# Side-chain swaps in a minibinder against a NusG-like domain

Target, a NusG-like N-terminal domain-containing protein from Acidobacteriota (possibly a single domain of it): MTEGVKLDDLEFSRQELWYAIHTKPRQEDFAEANLRNLGLPTFNPKLKERKLIRGVRQDVIKPLFPSYIFCKFRCRDFLRAVKYARGVRDIVRAGDIPIPVGEEIIAVIRQRMRGGYVVIEPPKFNPGDKVVVEDGPLRGFVGIFERETKDSERVVILLNTIKYQARVVMEREHLKKL

Starting minibinder, 69 residues: MSEVERELREVLEGLERLVEEHEEKYGPLDDIIVLAAYIKALAYAEQVKEGMSREEFLEELREKLEEYR

Folding the sequences together gives this model.
């Protein structure tokens, strides 16, 4: 138990380290601004997705880690100020002891950023994979993945019906593996 | 080992099993998705204030990973 150990006595509390910050819902940017106003380094990675909204593909920008951002500080000097900054719910911690986030984790995320955003690679389908259609007019049907089209945004599947298998071209994002 | 350290260990071992099961069944997950799951597991183990059990948390996490199958 850590109840008898004071934070100020721990060696890491005197070091400037990264911490994960639990923000209020959808207040990642607001919390980041308030922490930066304290003069602290922050990291608030974003994800860029192409989504089909009402039939139109749009770029949507969202937090990579919803409700979490990162902030670098010395606990001895800034723990209370960070915890009570506007937009912040808490600092990720064990009991009363904040848990540092390793520099290597921050570095991995930065290495995946392109143009200020993280890109997540779509799942790879292999020929013969069983797939289910989760959106669109054929939602609920099961098929077999055959191949991608040249643009990789659409795929060809063999759709199982009661009577026949039909070869259908559809949006990659409407499919999941079974 | 403290109770918090044990809970963190148990949750992270659970996450590792979920990832292995997913990858065995569906193929590799993007490293960023695995990292996001890791961050959520750290937050669960270190800030649990509600009645959600570790098993309930891991099942919700499994459902999230299924979005990337």

The binder's second helix lay across a largely hydrophobic target surface that included Leu64, Phe65, Phe70, Ile105, Ile109 and Ile120. Nearby, binder Asp30 paired with target Arg112, and the binder's C-terminus reached target Lys176 and Lys177. All structures and outcomes here were computed, and no affinity was measured.

## A36R

With A36R, the design was expected to be a much stronger binder than the starting sequence. Ala36, in the second helix, had touched only target Phe65. Arginine kept that contact, packed against Leu64 and hydrogen-bonded to its backbone. Its long stem and polar tip probably outweighed the like charge of nearby target Lys62. This design became the incumbent.

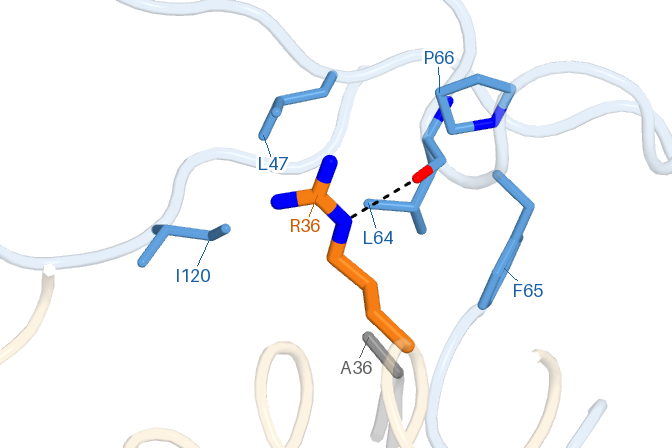
A36R near target Leu64 and Phe65, with the old side chain gray, the new one orange and target residues blue. Only one of the repeated predictions is pictured each time, with dashes for its possible hydrogen bonds; a bond that most other predictions lack is treated as absent in the text.

## D30L/Y38D

The paired swaps D30L/Y38D were expected to give a much weaker binder, and no reliable complex was modelled. Loop residue Asp30 had formed the Arg112 salt bridge, touched target Ile120 and hydrogen-bonded to the Glu121 backbone, while Tyr38 had rested on target Ile105. Removing a paired charge or adding one to a hydrophobic patch could each have been responsible.

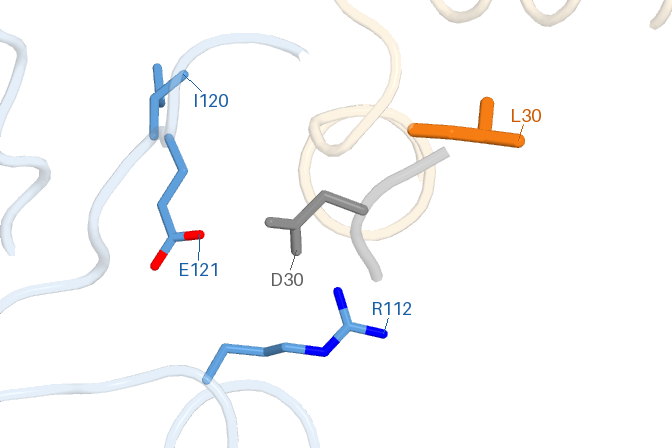
D30L beside target Arg112, Ile120 and Glu121.

## E50P

E50P was expected to make a much weaker binder. Neither glutamate nor proline consistently touched the target, and contacts elsewhere changed little. Proline lacks a backbone amide hydrogen, so it may have disturbed the second helix.

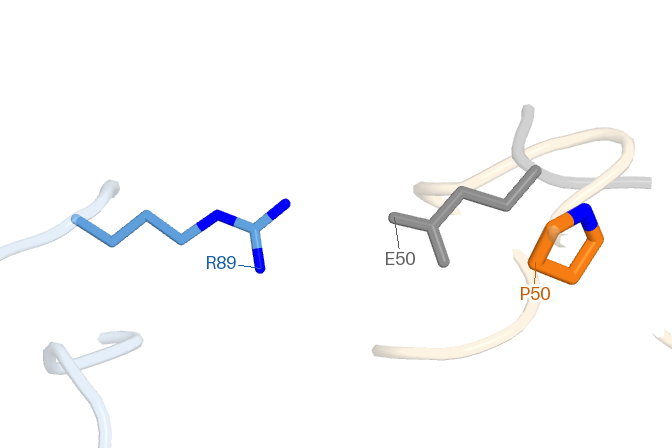
E50P with target Arg89.

## D30W/I32Y

A much weaker binder was expected from D30W/I32Y, which yielded no dependable pose. Ile32, in the second helix, had nestled among target Leu64, Ile109, Arg112, Val118 and Ile120. Tyrosine may have crowded this pocket, and tryptophan could not replace the Asp30 salt bridge, but their effects were not separable.

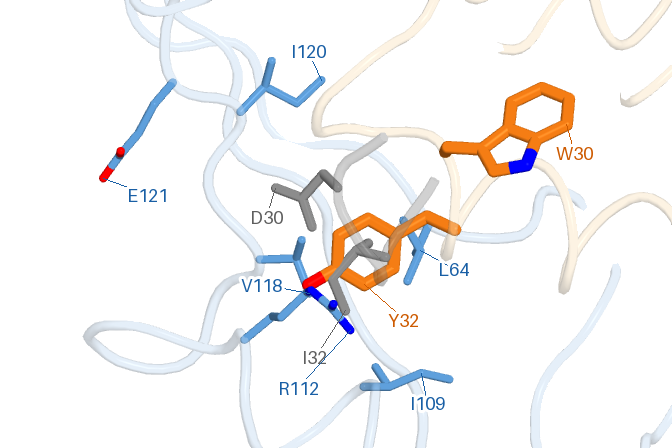
D30W/I32Y amid target Leu64, Ile109, Arg112, Val118 and Ile120.

## E67K

The E67K design was expected to bind about as well as the incumbent and was not retained. This third-helix position hydrogen-bonded to target Lys176 through its backbone both before and after, which probably explains why reversing the charge mattered little.

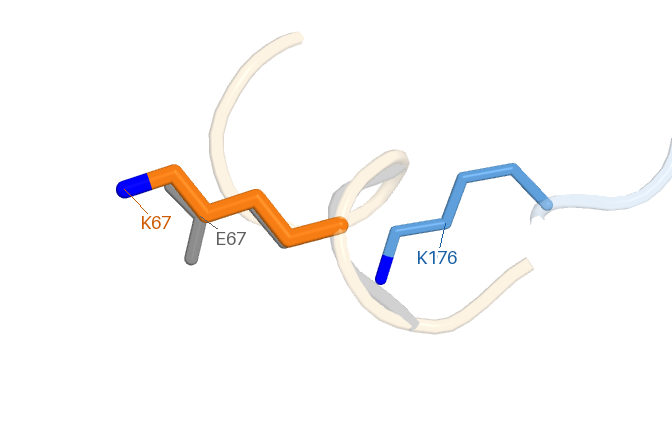
E67K beside target Lys176.

## I32K

I32K was expected to produce a much weaker binder, and its placement on the target was uncertain. Lysine would put a positive charge into the mostly nonpolar pocket that isoleucine had filled, next to target Arg112. Both desolvation and repulsion were plausible costs.

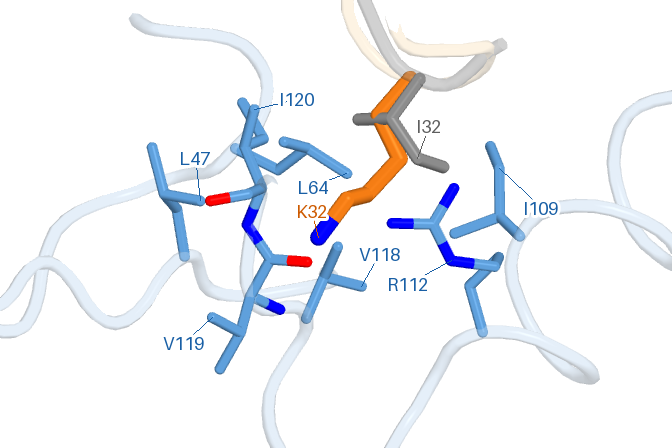
I32K laid onto the earlier pose, among target Leu64, Ile109, Arg112, Val118 and Ile120.

## D30Y

On its own, D30Y gave what was expected to be a much weaker binder, with no credible docked arrangement. Every replacement tried at this position removed the carboxylate facing target Arg112, suggesting that the charge pair helped anchor the loop.

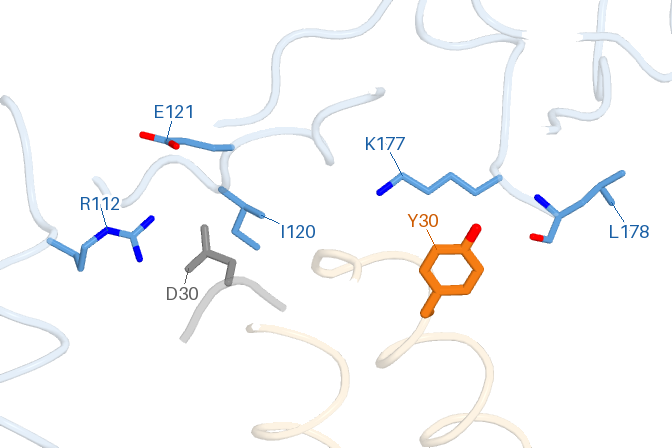
D30Y laid onto the earlier pose, near target Arg112, Ile120 and Glu121.

## L8F

After L8F, the design was expected to be a weaker binder. Phenylalanine in the first helix touched target Ile99 as leucine had, and binder Ile39 gained contact with target Tyr68. These contacts did not explain the decline, although a rigid ring may have fitted less easily.

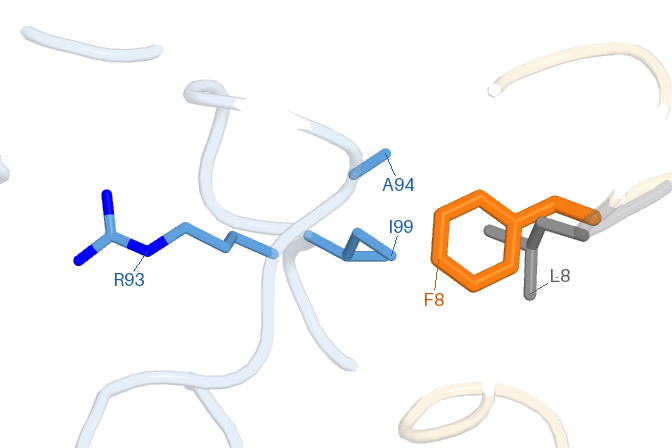
L8F near target Ala94 and Ile99.

## Y38N

Y38N was also expected to yield a weaker binder. The smaller, polar asparagine gave up tyrosine's packing on target Ile105. Binder Leu35 lost contact with target Val108, and Arg36 stopped packing on Leu64, suggesting that the ring had helped seat the second helix.

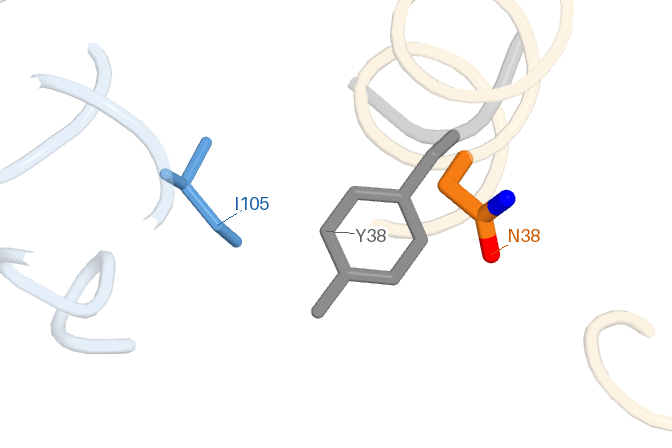
Y38N opposite target Ile105.

## A43V

The A43V design was expected to be a much weaker binder. Valine touched target Tyr68 and Val92 just as alanine had, leaving the outcome unexplained by contacts. This second-helix position may have had little room for added nonpolar bulk.

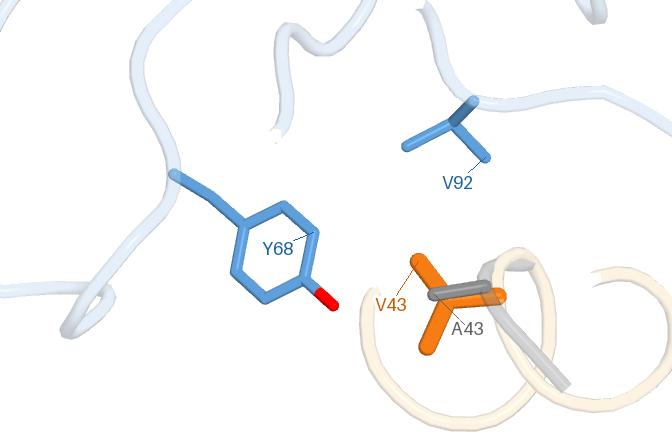
A43V against target Tyr68 and Val92.

## R36Y

Relative to the incumbent, R36Y was expected to be a much weaker binder. Tyrosine retained contact with target Phe65 but lost both the packing and the backbone hydrogen bond at Leu64. Alanine had lacked these too, so arginine's reach and hydrogen bonding seemed to matter more than size alone.

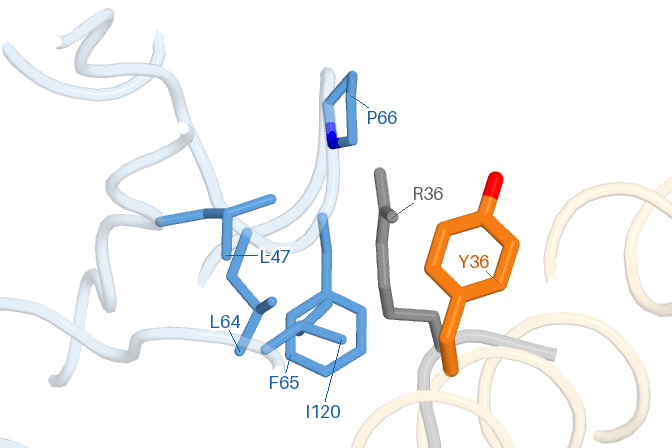
R36Y near target Leu64 and Phe65.

## L42D

With L42D, a much weaker binder was expected, and no trustworthy pose emerged. Leu42, in the second helix, had packed against target Ile99. A short, charged aspartate was probably a poor partner for that nonpolar surface.

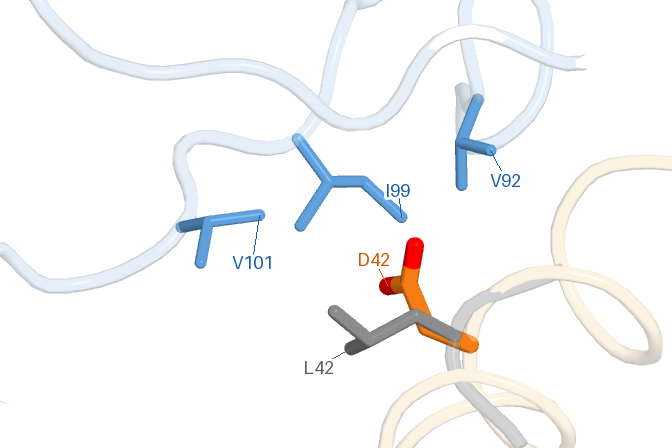
L42D laid onto the earlier pose, near target Val92, Ile99 and Val101.

## L8M

L8M was expected to leave binding essentially unchanged, and the incumbent stood. Methionine only grazed target Ala94 and Ile99, where leucine had packed on Ile99. This position apparently accepted a flexible chain more readily than an aromatic ring.

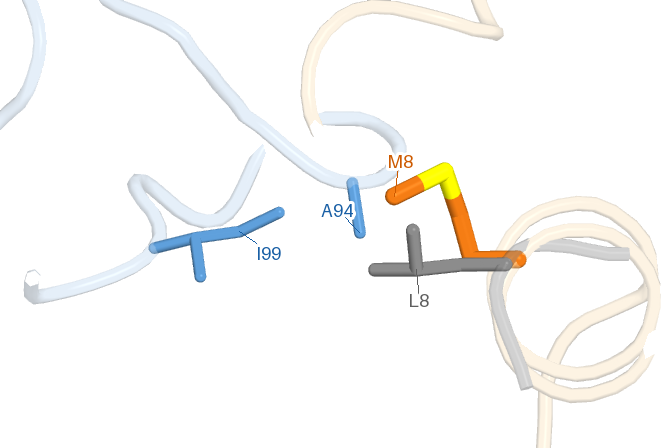
L8M near target Ala94 and Ile99.

## L35I/A43T

Together, L35I/A43T were expected to make a stronger binder. Ile35 kept leucine's contacts with target Ile105, Val108 and Ile109 and added Phe65. Thr43 stayed on target Tyr68 but lost Val92. Elsewhere, binder Ile39 reached target Val101, while Glu46 hydrogen-bonded to target Tyr68 and no longer sat near the like-charged Asp90.

The second helix may have settled into a better fit, though neither swap could be credited alone. Threonine resembles valine in size, so either its hydroxyl or the accompanying Ile35 may explain the contrast with A43V. Both swaps entered the incumbent.

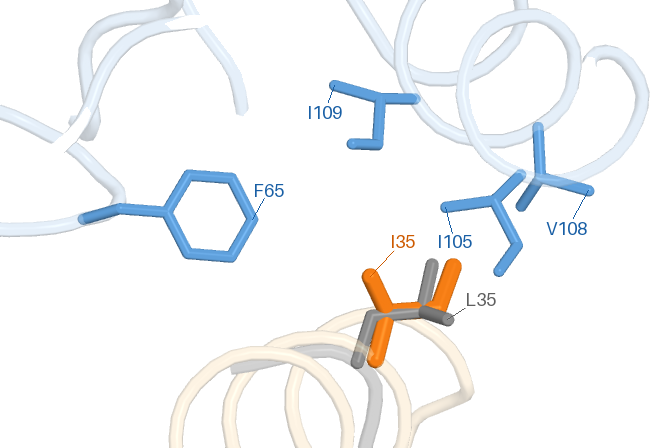
L35I among target Phe65, Ile105, Val108 and Ile109.

## R69D

R69D was expected to give a stronger binder still, and it was carried forward. The terminal arginine had formed a salt bridge with target Glu134 and a hydrogen bond to the Lys177 backbone. Aspartate lost both but kept packing on Lys176, and binder Tyr68 gained a hydrogen bond to target Glu49. Binder Tyr26 lost its hydrogen bond to Lys177, and Asp30 its contacts with Ile120 and Glu121.

These changes did not clearly account for the gain, although a negative charge may have suited the neighbouring target lysines.

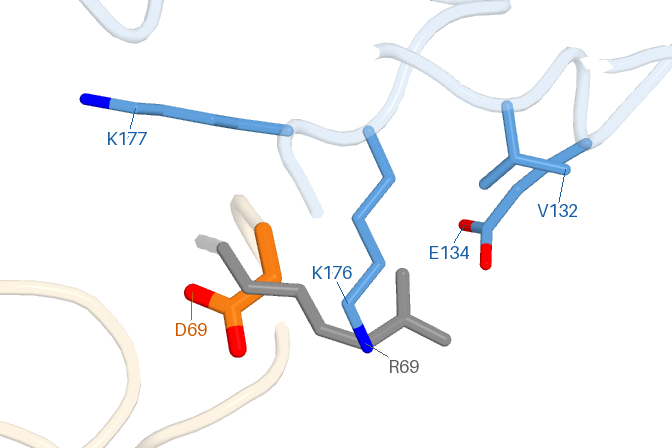
R69D near target Glu134, Lys176 and Lys177.

## L42R

The L42R design was expected to be a much weaker binder. Arginine still packed on target Ile99 and added hydrogen bonds to the backbone of Ile99 and Pro100, but binder Ile39 lost contact with Val101. As with aspartate, a charge probably suited this hydrophobic patch poorly.

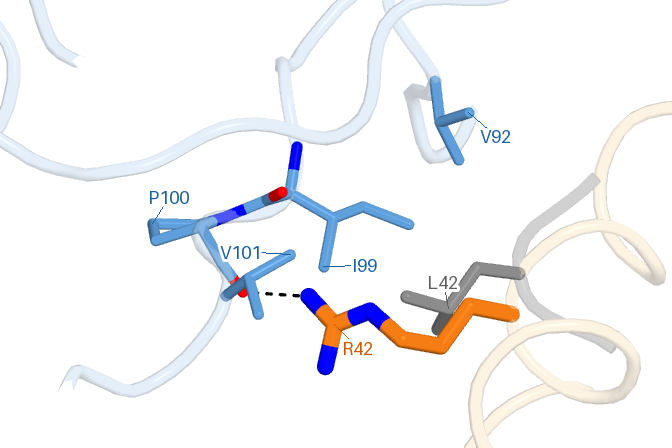
L42R near target Ile99, Pro100 and Val101.

## Final design and target preferences

The best design combined L35I/A36R/A43T/R69D and was expected to be a much stronger binder than the start, with a confidently modelled interface.

Final sequence: MSEVERELREVLEGLERLVEEHEEKYGPLDDIIVIRAYIKALTYAEQVKEGMSREEFLEELREKLEEYD

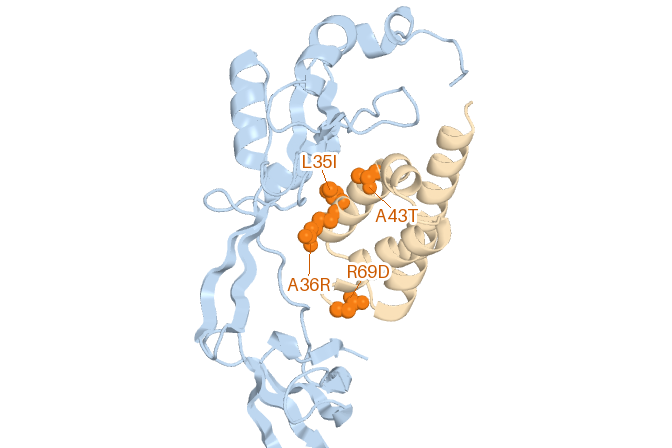
The final complex, with the target pale blue, the binder pale orange and side chains differing from the start as orange spheres.

The predictions favored a hydrophobic face on the binder's second helix: Ile32 in the pocket by target Leu64 and Ile120, Ile35 and Tyr38 against Ile105, and Leu42 on Ile99. Ile39 contacted target Phe65 and Phe70 but was never varied. Around this face, they favored Asp30 opposite target Arg112, Arg36 reaching the Leu64 backbone, and aspartate over arginine at position 69. Threonine at 43 was supported only alongside Ile35, while positions 8 and 67 tolerated methionine and lysine, respectively.

The predictions disfavored charges at binder positions 32 and 42, loss of the acid at 30, asparagine at 38, aromatic rings at 8 and 36, valine at 43 and proline at 50.